# Design review of an antibody Fv against a response regulator receiver protein

The target was the response regulator receiver protein from Arcanobacterium haemolyticum.

Target sequence: MDTTKKILVYSDNSDVRESVKRAVGRKVGHTSTPIEWVEGATPDGTILKIREAEEACEPFDLLILDAETPKLGGIGLGKMVRDEINEEIPYIVLIARPQDEWLARVARPEAILNYPTDLPQLTTSVESLIG

Starting Fv, numbered sequentially along each chain: VH: QVQLQQSGADLVRPGASVKLSCTASGFKILFYKIHWVKQRPEQGLEWIGRIFLKYGDIKYAPKFQDKATLTADTSSNTAYLQLSSLTSEDTAVYYCGRINYDDSWGQGTTLTVSS VL: DIVMTQSQKLMSTSVGDRVSITCKASQIVVLFVAWYQQKPGQSPKPLIYLMYNRYTGVPDRFTGSGSGTDFTLTINNVQSDDLADYFCLQEAQLPETFGAGTKLELK

The predicted pose of the binder on its target:
């Protein structure tokens, strides 16, 4: 039985959020499993959505987090969620510069991808993590 | 509005045990880690541990492993710090809070251990 | 355990000055440092999380910076209301550990 997978994409840049959604699509990789997309544009709003999902017993299945988001980047957000909200939600961090990979690894994301260079690989990562 | 209300000041004798409380309003403690911190005059702040009820996950700093016991009760939305075998070194202000990435601290409970 | 060292226990300053309070970690902590202000008889008030993010209501004259193991809280245009103890906290790994604090006083 396929259940809808809920994925949050976090970036202050709407072009990044749309590019991620376009690259991954509405199904998990090559499966028939549908994706429900939720967008986060601000740190506080994104944390609230994640908290509300926890309280509703409908946690997100995956987070895709833009490291370049002002105030609280995706690296920091991922660490906060894992430390304080739900340690089981996998997340992918999008970085703009390859040299930032070492920094992203401290937060222990399930994957680190270069944006926009690695967008073609994003579907494979999503299917590997929640497929 | 998020608040953490701690129990009032307590004066206890060495060798006794005490249970300090921290009652939350504006959120359910089931879904949040509640941390405890000790502060002694001139000695600063020490992290005691934290409890995360949803996952049954309790962690202690090694220094407090045999001194502190963290519990919580969802029906009263209250977290507890129990301290055993009290000595003068346990005289301190004790804070509860969500702490990490969060501005929610209780007002503190002063514990005095005196003969 | 990660030791957070604040080498200065006491700093004297004047209104309008720029003050930098430092904190050094015994191993790499990256982004996971917070800064707190505490006034006598009060609980700690958070100022900065994740090295440089201000909590709501914290004036923009408070800024955080750092790299690797060296972290700084800077107060620009110090006000009399800024008289307090300031301490850092590392949140990178358990047990979480605080610096011993730096007391800021006016000359």
């Amino acid at each position: 039985m396929d259940t809808t997978k809920k994925i949050l994409v976090y970036s202050d840049n709407s072009d990044v959020r749309e590019s991620v959604k376009r690259a991954v699509g509405r199904k998990v990789g090559h499966t028939s499993t549908p994706i429900e997309w939720v967008e986060g544009a601000t740190p506080d709003g994104t944390i609230l959505k994640i908290r509300e999902a926890e309280e509703a017993c409908e946690p997100f299945d995956l987070l895709i987090l833009d490291a370049e988001t002002p105030k609280l980047g995706g690296i920091g957000l991922g660490k906060m969620v894992r430390d304080e909200i739900n340690e089981e939600i996998p997340y992918i961090v999008l970085i703009a510069r390859p040299q930032d990979e070492w920094l992203a690894r401290v937060a222990r994301p399930e994957a680190i991808l270069n944006y926009p260079t690695d967008l073609p690989q994003l579907t494979t990562s999503v299917e590997s993590l929640i497929g | 509005q998020v608040q953490l209300q701690q129990s009032g000041a307590d004066l206890v004798r060495p060798g006794a045990s005490v249970k300090l409380s921290c009652t939350a309003s504006g959120f359910k403690i089931l879904f949040y880690k509640i941390h405890w911190v000790k502060q002694r005059p001139e000695q600063g702040l020490e992290w005691i541990g934290r409890i995360f009820l949803k996952y049954g996950d309790i962690k202690y700093a090694p220094k407090f492993q045999d001194k502190a016991t963290l519990t919580a009760d969802t029906s009263s939305n209250t977290a507890y710090l129990q301290l055993s075998s009290l000595t003068s070194e346990d005289t301190a202000v004790y804070y509860c809070g969500r702490i990490n990435y969060d501005d929610s601290w209780g007002q503190g409970t002063t514990l005095t251990v005196s003969s | 355990d990660i030791v957070m060292t604040q080498s200065q226990k006491l700093m004297s300053t004047s209104v309008g000055d720029r003050v930098s309070i430092t904190c050094k970690a015994s191993q790499i902590v990256v982004l996971f440092v917070a800064w707190y202000q505490q006034k006598p008889g009060q609980s700690p008030k958070p100022l900065i999380y994740l090295m440089y993010n201000r909590y709501t209501g914290v004036p923009d004259r408070f800024t955080g910076s750092g790299s690797g193991t060296d972290f700084t809280l800077t107060i620009n245009n110090v006000q009399s209301d800024d008289l307090a103890d300031y301490f850092c906290l590392q949140e990178a790994q358990l047990p979480e550990t605080f610096g011993a604090g730096t007391k800021l006083e006016l000359k």

All structures and outcomes were computed, and none was measured by experiment.

Trial 1. When heavy-chain K54F was applied, binding was predicted to weaken greatly. In CDR-H2, K54 had formed a salt bridge with target E54, which phenylalanine cannot make. That loss may have contributed, but the variant could not be placed reliably on the target, so the cause remained uncertain. The starting design was kept.

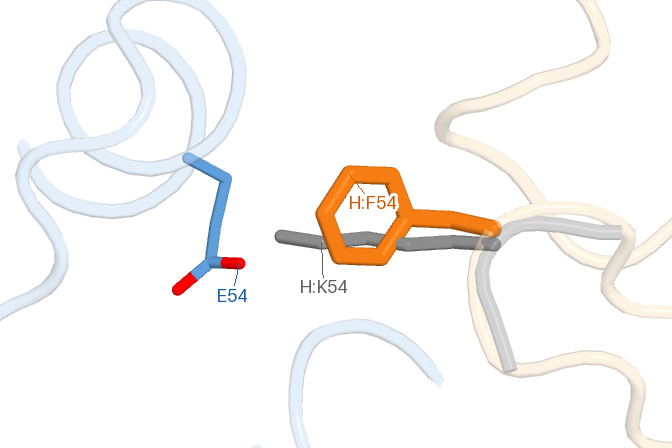
Heavy-chain K54F laid onto the earlier pose beside target E54, with the old side chain gray, the new one orange and the target blue. The close-ups each come from a single predicted structure, whose polar contacts are dashed; some don't hold up in repeat predictions, and the text doesn't count them.

Trial 2. The binder bearing heavy-chain L53A was predicted to perform like the starting design. Neither leucine nor alanine at this CDR-H2 position made a lasting contact with the target, which probably explained the indifference to size. The edit was not kept.

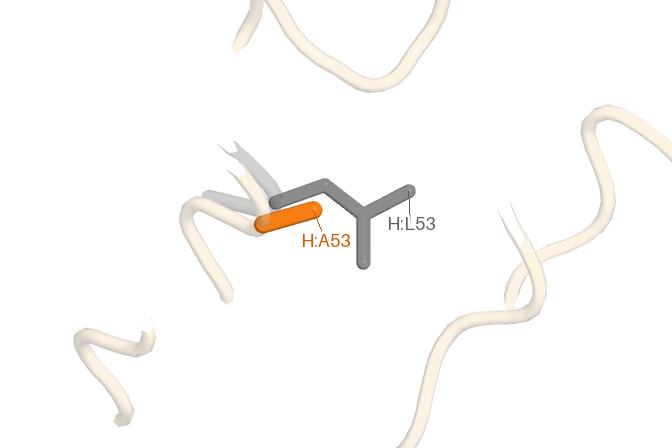
Heavy-chain L53A, with no target residue near enough to be drawn.

Trial 3. Where heavy-chain F31H and K33H and light-chain E91Y were made, predicted affinity fell sharply. In CDR-H1, F31 had rested against target E54 and E55, and K33 against target D83 and E84. In CDR-L3, the backbone of E91 had hydrogen-bonded to target K79. No dependable pose emerged and no single edit could be blamed, so all were dropped.

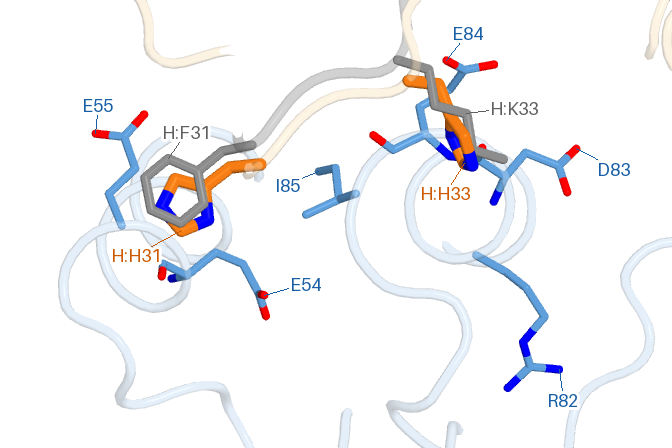
Heavy-chain F31H and K33H with target E54, E55 and R82 to I85.

Trial 4. Our calculations indicated that heavy-chain Y101A strongly disfavored complex formation. This CDR-H3 tyrosine had lain against target M80 and E84 and hydrogen-bonded to target D83. Alanine has neither ring nor hydroxyl and probably left that surface uncovered, although the variant's placement was uncertain. Tyrosine stayed.

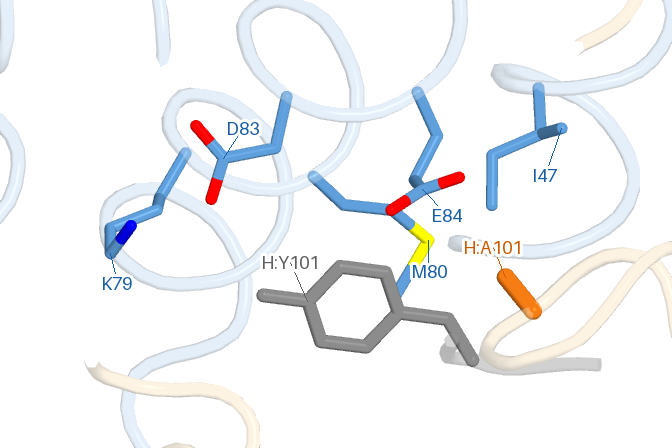
Heavy-chain Y101A with target I47, K79, M80, D83 and E84.

Trial 5. For binding to the target, heavy-chain F31Q with light-chain Y49L and E91D was computed to be highly unfavorable. The edits removed the ring of F31 from target E54 and E55 and that of framework Y49 from target M80, and shortened the residue whose backbone had bonded to target K79. Lost aromatic packing was a plausible cause, but there was no trustworthy pose to confirm it. None was kept.

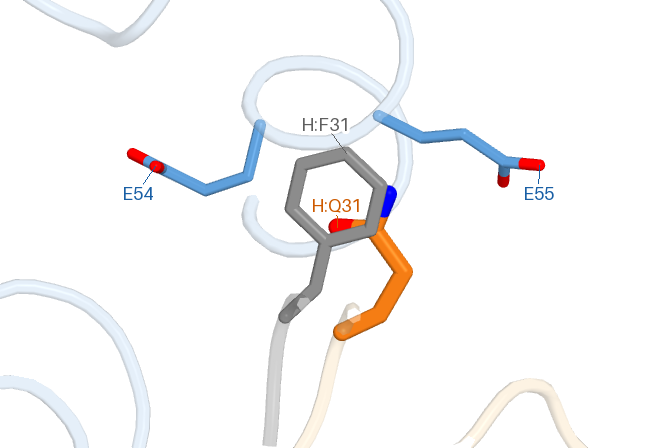
Heavy-chain F31Q with target E54 and E55.

Trial 6. When light-chain L31I was applied, binding was expected to remain about the same. The CDR-L1 leucine had packed against target L103, whereas isoleucine only grazed target G76. This particular contact with L103 therefore seemed to matter little here. Leucine was retained.

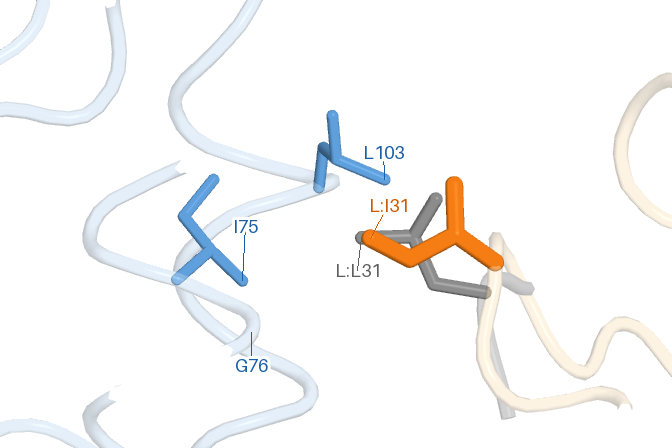
Light-chain L31I with target I75, G76 and L103.

Trial 7. The binder bearing light-chain V30A and A92L was predicted to outperform the starting design. In CDR-L3, A92 had only brushed target K79, while L92 hydrogen-bonded to it through the backbone and packed against target V106. Light-chain residue 30 also met V106, in place of target L103. Elsewhere, heavy-chain K54 and Y55 gained hydrogen bonds to target E54, while heavy-chain F31 lost its packing there and light-chain L50 left target L72. Better nonpolar coverage of V106 may have helped, though the edits were not tested separately. Both were carried forward in the best design so far.

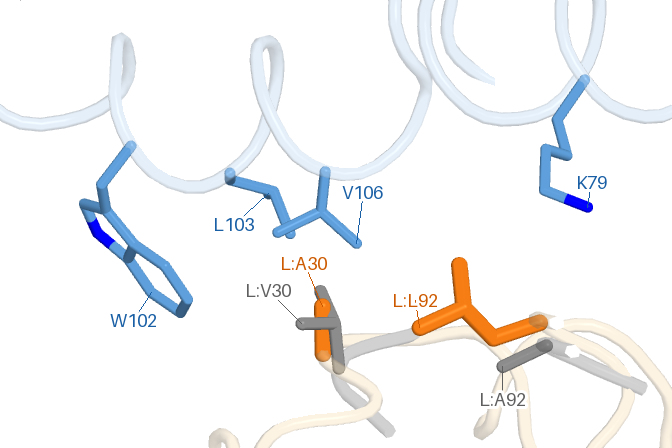
Light-chain V30A and A92L with target K79, W102, L103 and V106.

Trial 8. Where heavy-chain K33F and D102E and light-chain N53L were made, modelled affinity climbed. F33 gave up the lysine's hydrogen bond to the backbone of target D83 but still lay against D83 and E84. In CDR-H3, D102 had made no lasting contact, whereas glutamate, one methylene longer, reached target R51 in a salt bridge. In CDR-L2, L53 settled against target K71 and L72, which asparagine had only skimmed. Heavy-chain R50 also gained a salt bridge with target E87, and heavy-chain N100 a hydrogen bond to target E84. Charge pairing and nonpolar packing may both have contributed, and the edits were carried forward together.

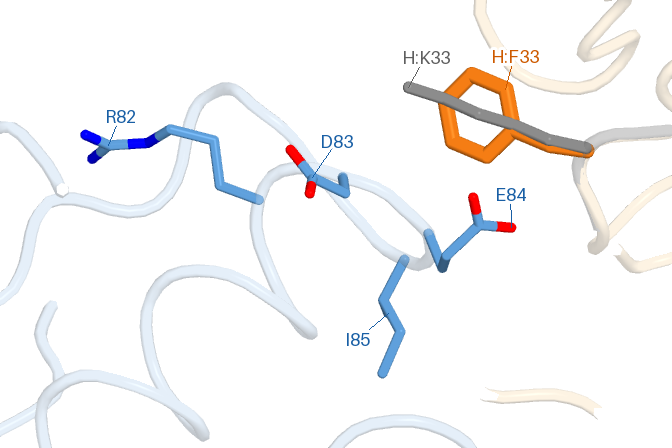
Heavy-chain K33F with target R82, D83, E84 and I85.

Trial 9. Our calculations indicated that heavy-chain F33Y with K54Y was roughly neutral toward complex formation. Y33 kept the packing against target D83 and E84. Y54 lost the salt bridge and hydrogen bond to target E54 but leaned on target C57, and heavy-chain R50 gained a hydrogen bond to the backbone of target D83. The salt bridge thus appeared replaceable in this setting, perhaps because the new contacts compensated. Neither edit was kept.

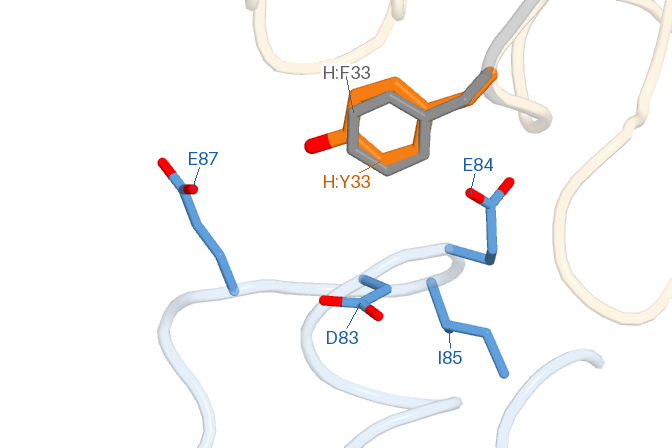
Heavy-chain F33Y with target D83, E84, I85 and E87.

Trial 10. The predicted effect of heavy-chain Y101I on binding was unfavorable. Isoleucine still met target M80 but lost the tyrosine's packing against target D83 and E84 and its hydrogen bond to D83. A shorter, purely nonpolar side chain apparently did only part of the job. The best design so far was unchanged.

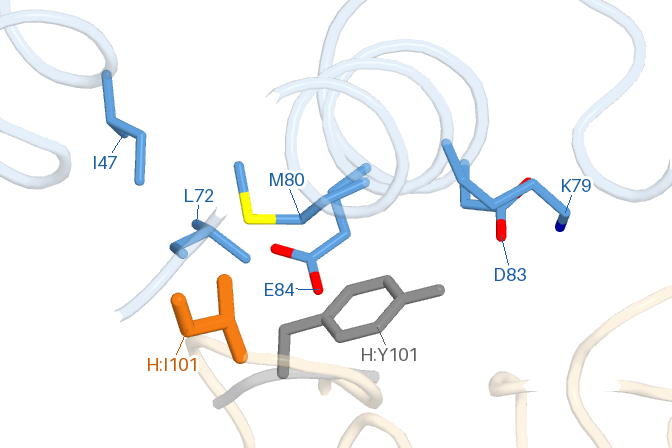
Heavy-chain Y101I with target I47, L72, K79, M80, D83 and E84.

Trial 11. When heavy-chain F33G and N100D and light-chain F32Y were applied, binding was predicted to weaken greatly. Glycine removed the ring that had covered target D83 and E84, and aspartate put a negative charge where N100 had hydrogen-bonded to the acidic E84. Tyrosine added a hydroxyl to a CDR-L1 ring that had nestled against target K79, V106 and A107. Any of these could have hurt, and the variant had no reliable pose. All were discarded.

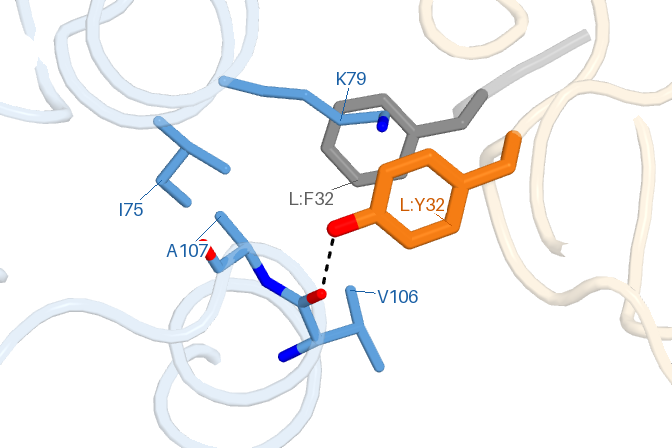
Light-chain F32Y with target I75, K79, V106 and A107.

Trial 12. The binder bearing heavy-chain N100G was predicted to outperform the best design so far by a wide margin. Glycine hardly touched target E84, and the hydrogen bonds to it from heavy-chain N100 and H35 disappeared. However, neighboring Y101 left target D83, hydrogen-bonded to target D44 and packed against target I47, while heavy-chain F33 gained contact with target E87. Glycine's small size and backbone freedom probably let CDR-H3 seat its tyrosine better. The edit was carried forward.

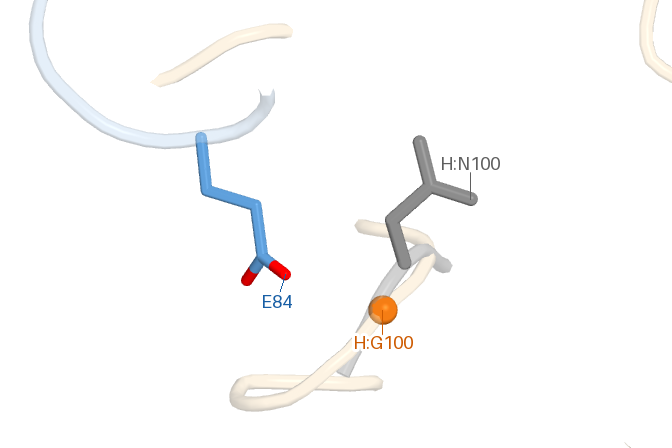
Heavy-chain N100G with target E84.

Trial 13. Where heavy-chain F33Y and light-chain L31S and Y49R were made, predicted affinity fell. Y33 stayed against target D83 and E84 but lost E87, and S31 scarcely reached target L103. R49 made no lasting contact where tyrosine had grazed target L72, M80 and E84. Light-chain Y52 also lost its hydrogen bond to the backbone of target K71. Thinner packing at several sites may have added up, and the edits were dropped.

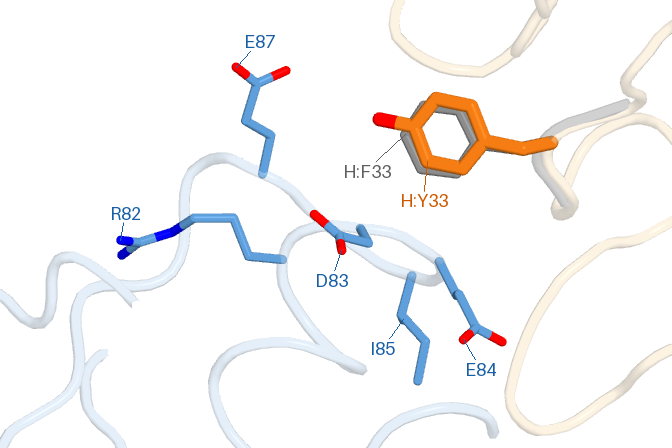
Heavy-chain F33Y with target R82 to I85 and E87.

Trial 14. Our calculations indicated that heavy-chain Y101N strongly disfavored complex formation. Asparagine kept the contact with target M80 and the backbone hydrogen bond to target E84, but lost target D44, I47 and L72. Adjacent heavy-chain E102 also lost its packing against M80 and its backbone bond to E84. A small polar group seemed unable to span the site as the ring had, so tyrosine stayed.

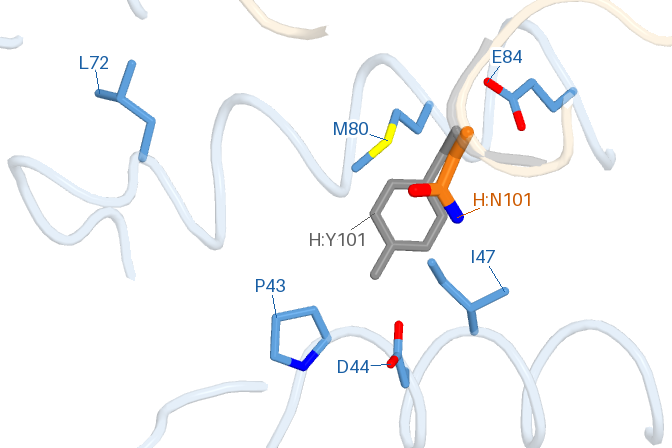
Heavy-chain Y101N with target P43, D44, I47, L72, M80 and E84.

Trial 15. Light-chain Y52V had little computed effect on binding to the target. The CDR-L2 tyrosine had hydrogen-bonded to the backbone of target K71, whereas valine made no persistent contact. That bond to a target loop apparently added little, perhaps because water could take its place. The edit was not kept.

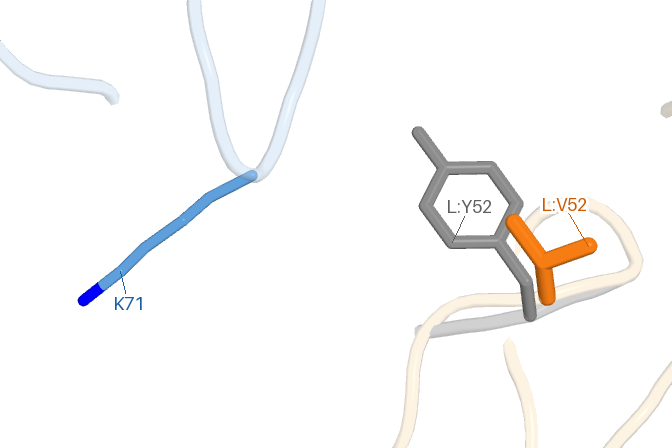
Light-chain Y52V with target K71.

The overall best design came from trial 12 and was predicted to bind far better than the start. It carried heavy-chain K33F, N100G and D102E and light-chain V30A, N53L and A92L.

Final sequence: VH: QVQLQQSGADLVRPGASVKLSCTASGFKILFYFIHWVKQRPEQGLEWIGRIFLKYGDIKYAPKFQDKATLTADTSSNTAYLQLSSLTSEDTAVYYCGRIGYEDSWGQGTTLTVSS VL: DIVMTQSQKLMSTSVGDRVSITCKASQIVALFVAWYQQKPGQSPKPLIYLMYLRYTGVPDRFTGSGSGTDFTLTINNVQSDDLADYFCLQELQLPETFGAGTKLELK

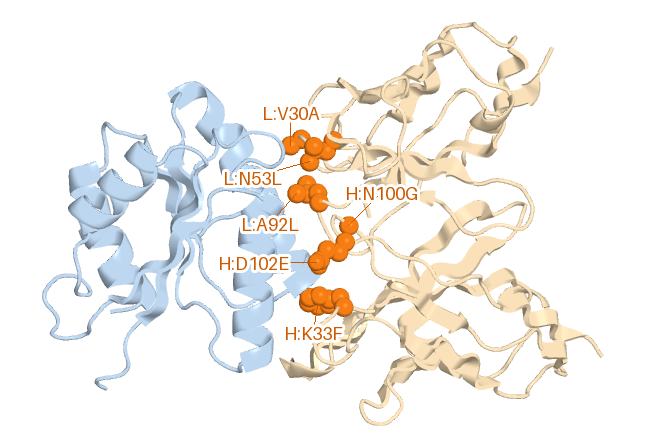
The whole final complex, with the target pale blue, the binder pale orange and the side chains that differ from the start as orange spheres.

Against this target, the predictions most clearly favored tyrosine at heavy-chain 101 with glycine before it, an arrangement in which the tyrosine covered target I47, L72 and M80 and bonded to D44. With less certainty, because the edits came in groups, they favored aromatic rings at heavy-chain 31 and 33 against the acidic helical surfaces, and glutamate at heavy-chain 102 to reach target R51. On similar evidence, they favored nonpolar light-chain residues at 30, 31, 32 and 92 around target K79, L103 and V106, and at 53 beside target K71 and L72.

The predictions disfavored smaller side chains at heavy-chain 101, whether polar or nonpolar, and combinations that stripped away interface rings, including one that also set aspartate beside target E84. Lysine was the safer choice at heavy-chain 54, where phenylalanine fared badly but tyrosine was tolerated alongside F33Y in a later design. Heavy-chain 53 and light-chain 52 accepted the smaller residues tried with little predicted change.